# Designing a minibinder for a Morganellaceae tail protein

The target is a tail protein from Morganellaceae.

Target sequence: MQDKKPDVLVSDGCNLVIVTTPEYVKKAIEEHAQSRNHPNATLQDKGFVILSNDVGSNSETMAATPKAVKAAYDLANTANQNATKPQTKSSIKSVSGSWNVGSIISIPADLRGQVITFVRLSGLNAQHQALPVPLVDGITEQRLAGPQNNWVWLEFKFSDNSTNITVVNGNNANFVQIFYRE

Starting binder sequence: MKREVLVITKNGAIFQIIAKEIEVEEDPDGEWYDFYFDDENFGDFTSTVSYKAKNVAEIFIFD

Predicted complex (target, then binder):
Amino acid sequence: MQDKKPDVLVSDGCNLVIVTTPEYVKKAIEEHAQSRNHPNATLQDKGFVILSNDVGSNSETMAATPKAVKAAYDLANTANQNATKPQTKSSIKSVSGSWNVGSIISIPADLRGQVITFVRLSGLNAQHQALPVPLVDGITEQRLAGPQNNWVWLEFKFSDNSTNITVVNGNNANFVQIFYRE
Amino acid sequence: MKREVLVITKNGAIFQIIAKEIEVEEDPDGEWYDFYFDDENFGDFTSTVSYKAKNVAEIFIFD
């Protein structure tokens, strides 16, 4: 015998009370859970997320797990231990060009973990700005400022173990030279 | 005696900054993490890199 509540009349002597049945409540909860009112998260809006353990993922539709973060932490410790060894990289190199939004900058050197310097033209003035090259490739939105506190908003894509730097978007990109160590 | 910072983005990129001095600040509107560091590569200048907070999964700061 099934107990149906509410929407069933319940007598308590002189008064009748209408209550919702358990099945009605269950169905309403199931319809809400399946509805479009639970959107996936985006960079702008809250929502459901899928977790990823992939340290090298460039996905913007998934969230990193603590395990993926731990792997990145361990990688950084290894890189830091290697960086404290006597350094044989002592020469400053440069690449000249004319790079704007849409440009791909290729440097035939392993720059991962290095903070390189680029020269941007603003009118007749050259401005030096720092750019960290990532240990693990990806796309990121950044603001960069050099010694002149002259902010540049840019979006970079790093690919092929950071040997290719794509200027995806930004304001006032006008790069003419990059300095790095090899 | 250098400090190290890692910035892990939600899309999986990992950025490293190693410098004698590194300061991390959140801008007043909470939209950016600002990193101020001594850039030794091409001079003794303080450089700034900011990452949009909504794109950052984790920040590690080492001694």

All structures and outcomes are computed rather than measured, with each effect drawn from a comparison of predicted interfaces.

## The binder's strands and loops

The first candidate mutates binder Ser50 to Tyr in strand 4 and Lys54 to Phe in a loop. With both applied, predicted binding is reduced relative to the starting design. Neither design can be placed reliably on the target, so no contacts explain the effect of the two new rings.

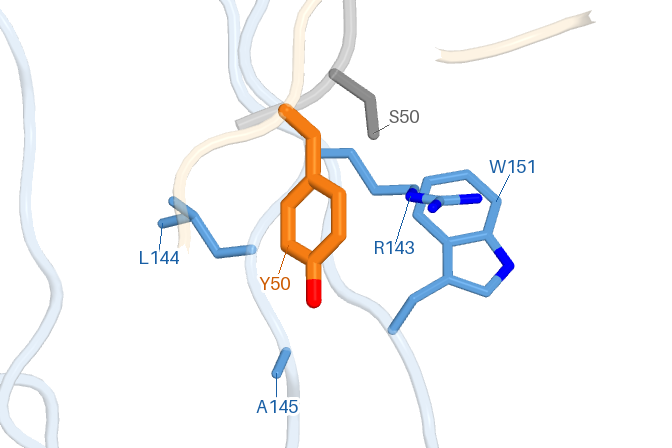
Binder Ser50 (gray) to Tyr (orange), with target Arg143, Leu144, Ala145 and Trp151 in blue. In every panel, a dashed line is a polar contact in that particular model; only those that persist from model to model count as bonds in the text.

With binder Ser50 to Asn, computed binding comes out weaker than for the starting design, still the best so far. The side chain stays polar and grows a little, but the binder's placement remains uncertain.

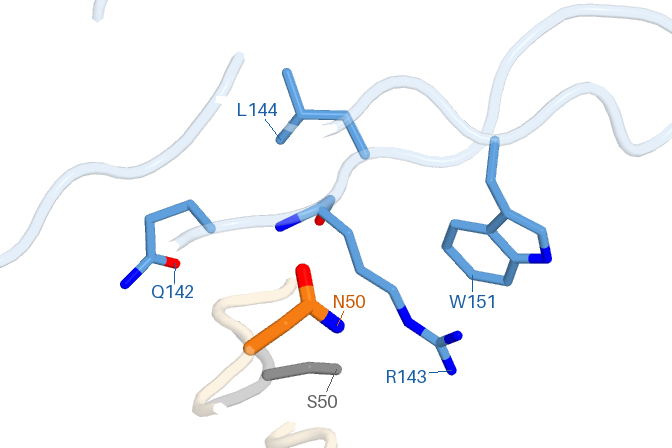
Ser50 to Asn, with target Gln142, Arg143 and Trp151.

The candidate with binder Lys54 to Trp and, in strand 5, Phe60 to Leu is predicted to bind worse. One site gains a ring and the other loses one, with no dependable model to show which matters.

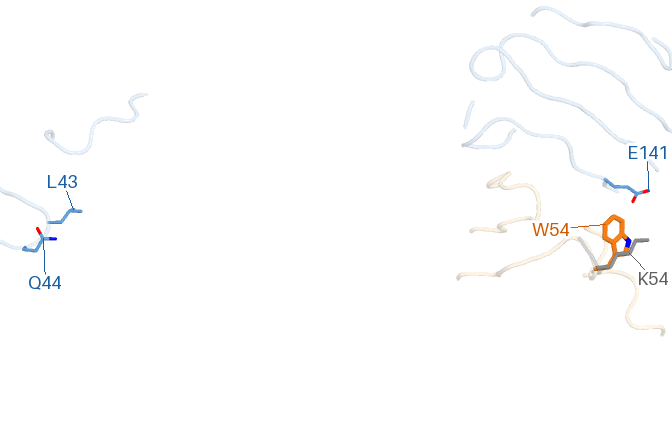
Lys54 to Trp, with target Leu43, Gln44 and Glu141.

When Phe15 to Glu and Gln16 to Pro are introduced in binder strand 2, the modelled complex is weaker. Proline lacks a backbone amide hydrogen and may disturb the strand, although no reliable contacts support this explanation.

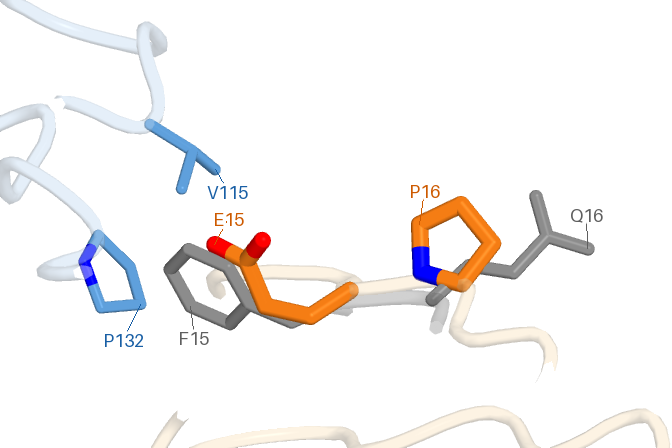
Phe15 to Glu and Gln16 to Pro, with target Val115 and Pro132 and the old binder superimposed on the new pose.

For Asn41 to His, in a binder loop, predicted affinity declines from the best design so far. Exchanging the amide for an imidazole leaves the binding mode unresolved.

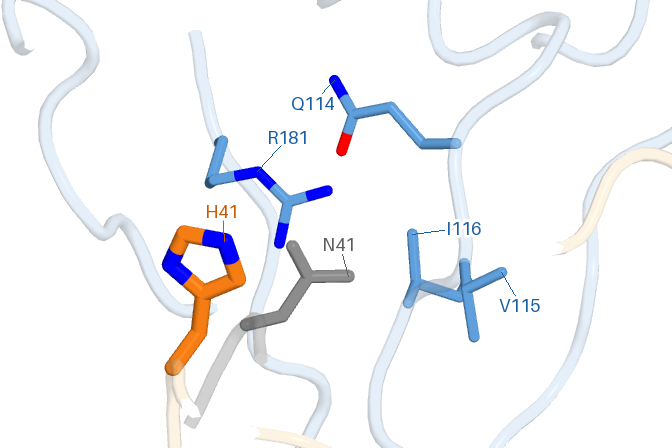
Asn41 to His, with target Val115, Ile116 and Arg181.

With Asp34 to Tyr in binder strand 3 and Val49 to Gln in strand 4, binding is expected to be reduced. Losing a strand-favoring valine could contribute, but the placement is uncertain and neither mutation is tested alone.

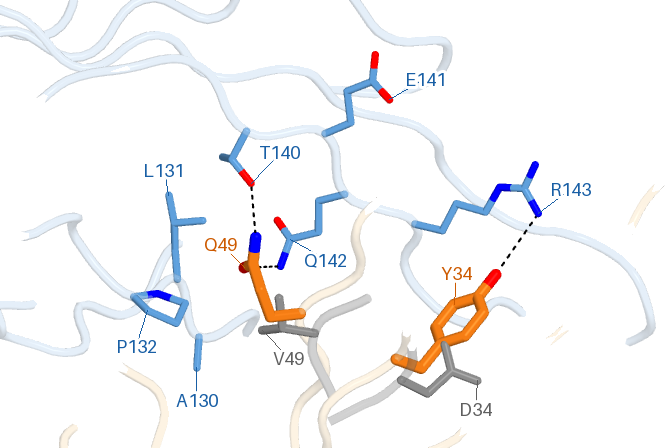
Val49 to Gln and Asp34 to Tyr, with target Pro132, Gln142 and Arg143.

With binder Phe15 to Arg and Gln16 to His, computed binding comes out weaker than for the best design so far. Strand 2 trades a hydrophobic ring for a positive charge, again without trustworthy contacts to interpret.

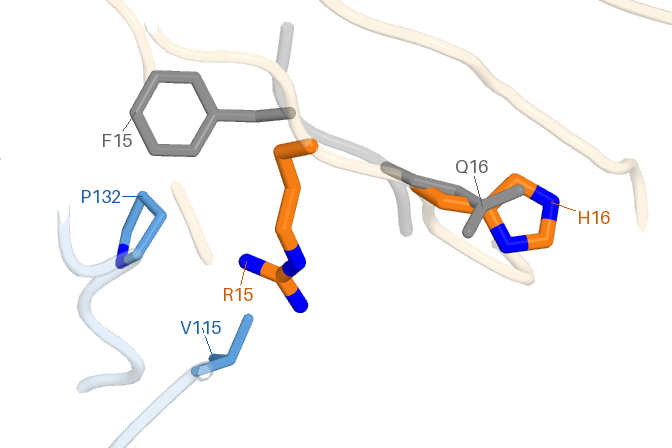
Phe15 to Arg and Gln16 to His, with target Val115 and Pro132 and the old binder superimposed on the new pose.

The candidate with Lys10 to Ser in a binder loop and Lys52 to Ile in strand 4 is predicted to bind worse. Removing these positive charges yields no settled pose, so the cause is unclear.

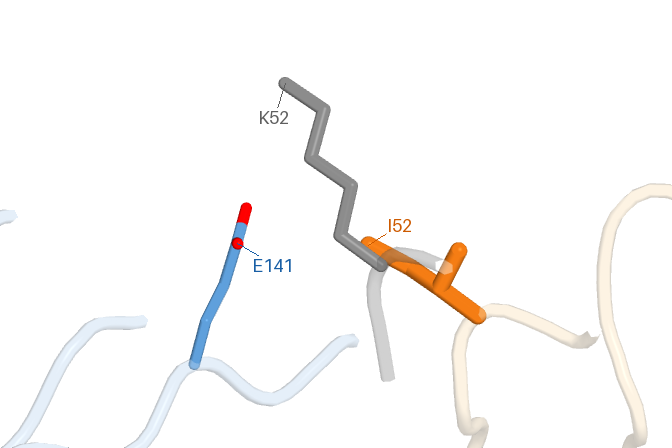
Lys52 to Ile, with target Glu141.

When Tyr51 to Lys in binder strand 4 and Lys54 to Met are introduced, the modelled complex is about as tight as before. Its geometry is still uncertain, and the starting design is retained.

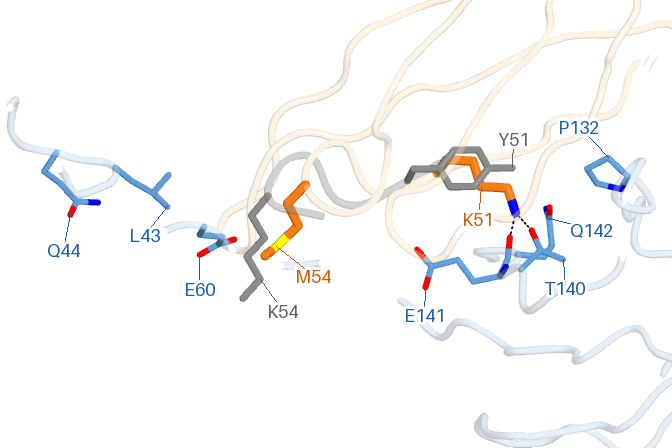
Tyr51 to Lys and Lys54 to Met, with target Thr140, Glu141 and Gln142.

For Ala13 to Val in binder strand 2 together with Asn41 to Phe, predicted affinity improves over the best design so far. The binder, previously without a reliable position, now occupies a defined site. Its Val13 rests against target Pro134 and Gly138, while its Phe41 lies among target Ile92, Ile116, Thr117, Phe179, Tyr180 and Arg181.

A phenyl ring plausibly suits this largely hydrophobic patch better than the more polar Asn or His. No candidate separates the two mutations, however, so neither can take the credit alone. Both are carried forward.

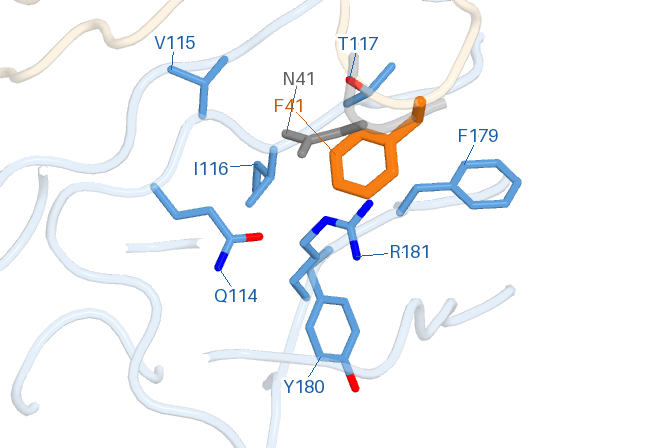
Asn41 to Phe, with target Ile116, Phe179, Tyr180 and Arg181 and the old binder superimposed on the new pose.

## The surface around target Pro132

With binder Val49 to Arg applied to this new design, predicted binding is greatly reduced. The valine sits against target Pro132, Gln142 and Leu144, whereas the arginine candidate cannot be placed with confidence. A long, charged side chain probably fits poorly where a compact one covers nonpolar surface.

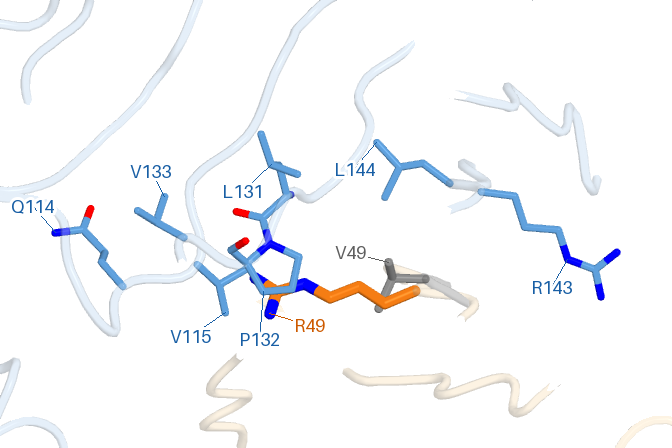
Val49 to Arg, superimposed on the earlier design's pose, with target Pro132, Arg143 and Leu144.

With binder Phe15 to Glu alone, computed binding comes out weaker than for the best design so far. The ring covers target Pro132, Pro134 and Thr140, and with glutamate the pose becomes uncertain. Aromatic rings stack well on prolines, while a carboxylate would likely pay a price for shedding water there.

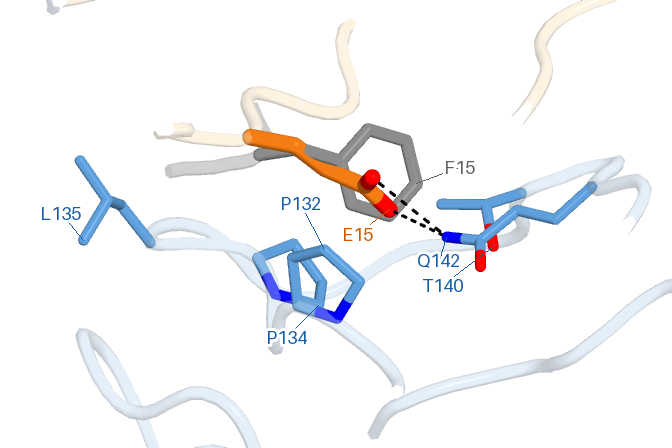
Phe15 to Glu, with target Pro132, Pro134 and Thr140.

## The strand edge at target Ala145

The candidate with Thr48 to Ile in binder strand 4 is predicted to bind far better. The threonine forms a backbone hydrogen bond with target Ala145 and leans on target Trp151. Isoleucine keeps both interactions and also packs against that alanine. Both side chains are beta-branched and suit a strand, but isoleucine offers more nonpolar surface, a likely advantage beside these neighbors.

The binder also shifts, so the gain may not be wholly local. Its Glu4 and Val13 reach target Asn80 and Asp137, respectively, and its Asn11 hydrogen-bonds to the backbone of target Ile139. Binder Asp34 loses a salt bridge to target Arg143, and binder Ile14 and Glu40 lose their packing against target Leu135 and Arg181. Ile48 is carried forward alongside Val13 and Phe41.

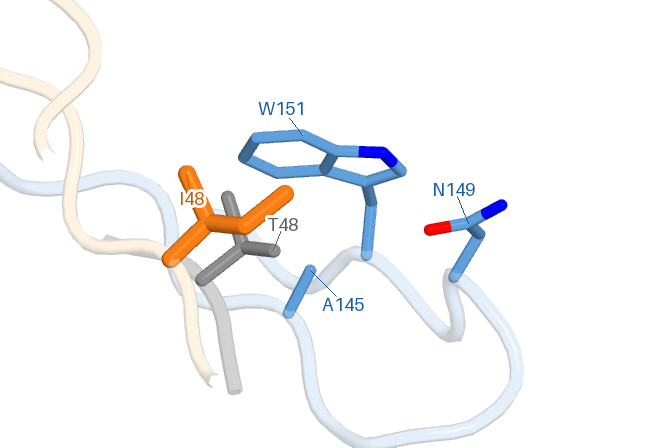
Thr48 to Ile, with target Ala145, Asn149 and Trp151.

## The target's proline patch and Arg143

When binder Phe15 to Asn is introduced, the modelled complex is weaker. In the best design so far, the ring contacts target Pro132, Pro134, Thr140, Gln142 and Phe158. Asparagine only grazes the prolines and threonine, suggesting that it is too small and polar for the patch. Binder Ile14 regains packing with target Leu135 but loses a backbone hydrogen bond to target Val136.

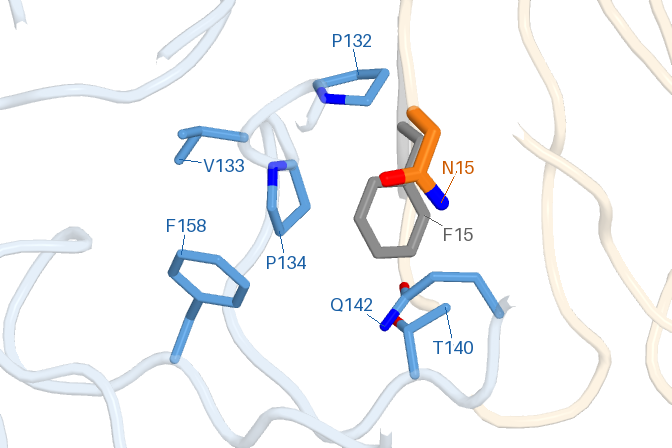
Phe15 to Asn, with target Pro132, Pro134, Thr140 and Phe158.

For binder Phe15 to Gln together with Trp32 to Phe in strand 3, predicted affinity declines steeply. The glutamine hydrogen-bonds to target Gln142 and the Pro132 backbone and still touches Pro134 and Thr140, but no longer reaches Phe158. Binder Phe32 lies against target Arg143, as the tryptophan does, and the pose shifts. New hydrogen bonds thus need not mean a better design, although this pair cannot show how the loss is divided.

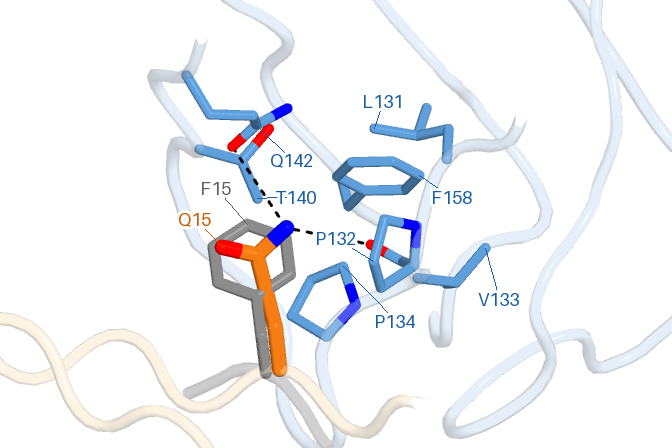
Phe15 to Gln, with target Pro132, Pro134, Gln142 and Phe158.

With binder Phe15 to Gln and Gln16 to Leu applied, binding is expected to be greatly reduced. The ring's broad contact shrinks to packing against target Pro134 and a hydrogen bond to the target's Pro132 backbone. Binder Gln16 rests on target Ala79 and Leu135, whereas leucine only brushes target Ala83, Pro132 and Leu135. The pose shifts, and a new salt bridge from binder Glu25 to target Arg143 apparently cannot offset the thinner packing.

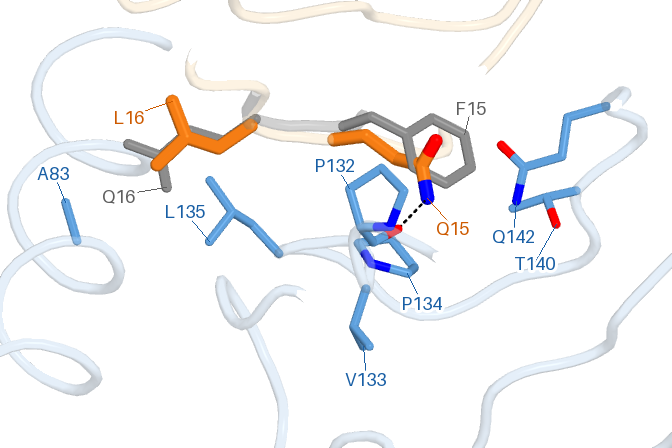
Phe15 to Gln and Gln16 to Leu, with target Ala83, Pro132, Pro134 and Leu135.

With binder Phe15 to Gln and, in strand 4, Thr46 to Ile, computed binding comes out far weaker than for the best design so far. Either residue at position 46 only skims target Gly146 and Pro147. The glutamine touches both target Pro132 and Pro134 and hydrogen-bonds to the former's backbone, but gives up Thr140, Gln142 and Phe158. Binder Ile14 also loses its backbone bond to target Val136. The missing ring is a plausible cause, though a cost from Ile46 cannot be excluded.

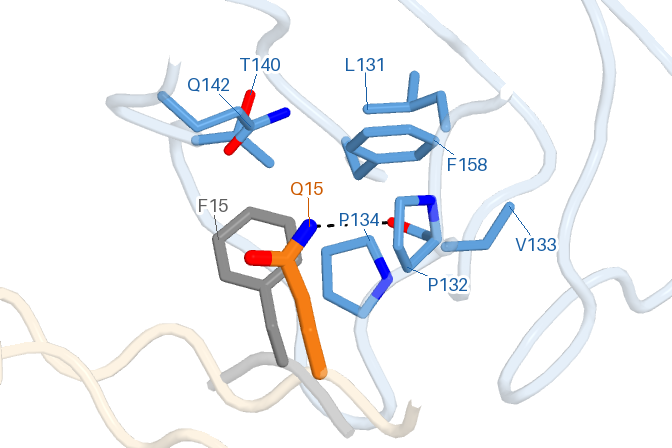
Phe15 to Gln, with target Pro132, Pro134, Thr140 and Gln142.

The candidate with only binder Trp32 to Phe is predicted to bind far worse. Both rings lie against target Arg143, so the local contact does not explain the loss. The smaller ring may act by letting the binder shift: its contacts from Glu4, Asn11 and Val13 to target Asn80, Ile139 and Asp137 disappear, although others form, including the salt bridge from binder Asp34 to target Arg143. This mutation could therefore also have contributed to the loss when paired with Phe15 to Gln.

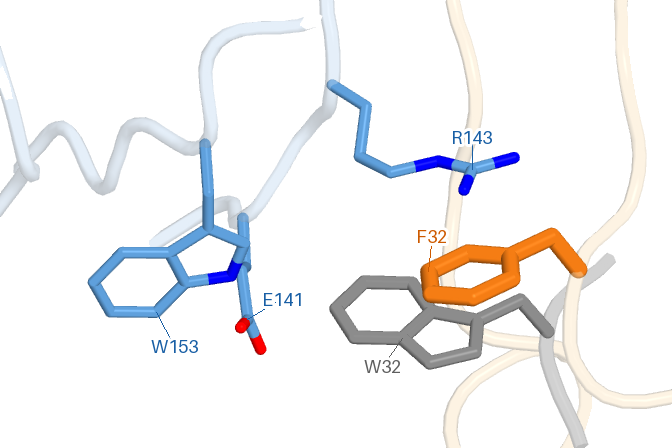
Trp32 to Phe, with target Glu141, Arg143 and Trp153.

## The whole interface

The best design overall carries Ala13 to Val, Asn41 to Phe and Thr48 to Ile. Its interface is modelled with confidence, and it is predicted to bind far better than the starting design.

Final binder sequence: MKREVLVITKNGVIFQIIAKEIEVEEDPDGEWYDFYFDDEFFGDFTSIVSYKAKNVAEIFIFD

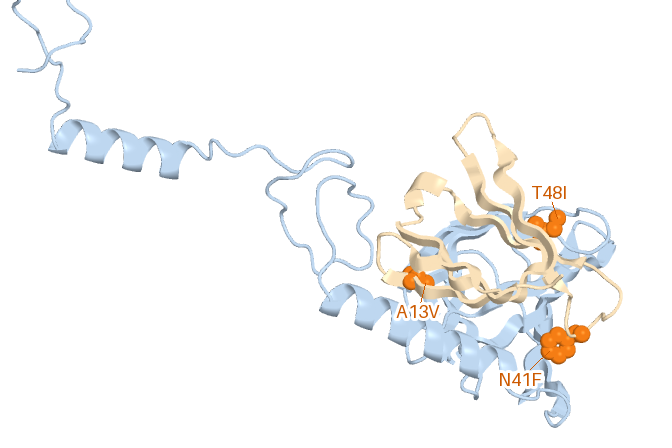
The final complex, with the target pale blue, the binder pale orange and the mutated side chains as orange spheres.

The predictions favor a binder that pairs its backbone with the target's and surrounds those hydrogen bonds with nonpolar packing. Binder Ile14 pairs with target Leu135 and Val136, while binder Ile48 and Ser50 pair with target Ala145 and Arg143. Salt bridges add to this, from binder Asp27 and Asp29 to target Arg143 and from binder Glu40 to target Arg181, though no candidate tests them directly.

Among binder side chains, the predictions favor isoleucine at 48 beside target Trp151, compact valine at 49 against target Leu144, phenylalanine at 15 over target Pro132 and Pro134, and tryptophan at 32 against target Arg143. Valine at 13 and phenylalanine at 41 are favored as a pair, the latter covering the hydrophobic patch around target Phe179. The changes they disfavor are polar or charged residues at binder position 15, even those that add hydrogen bonds, arginine at 49, and the smaller phenylalanine ring at 32.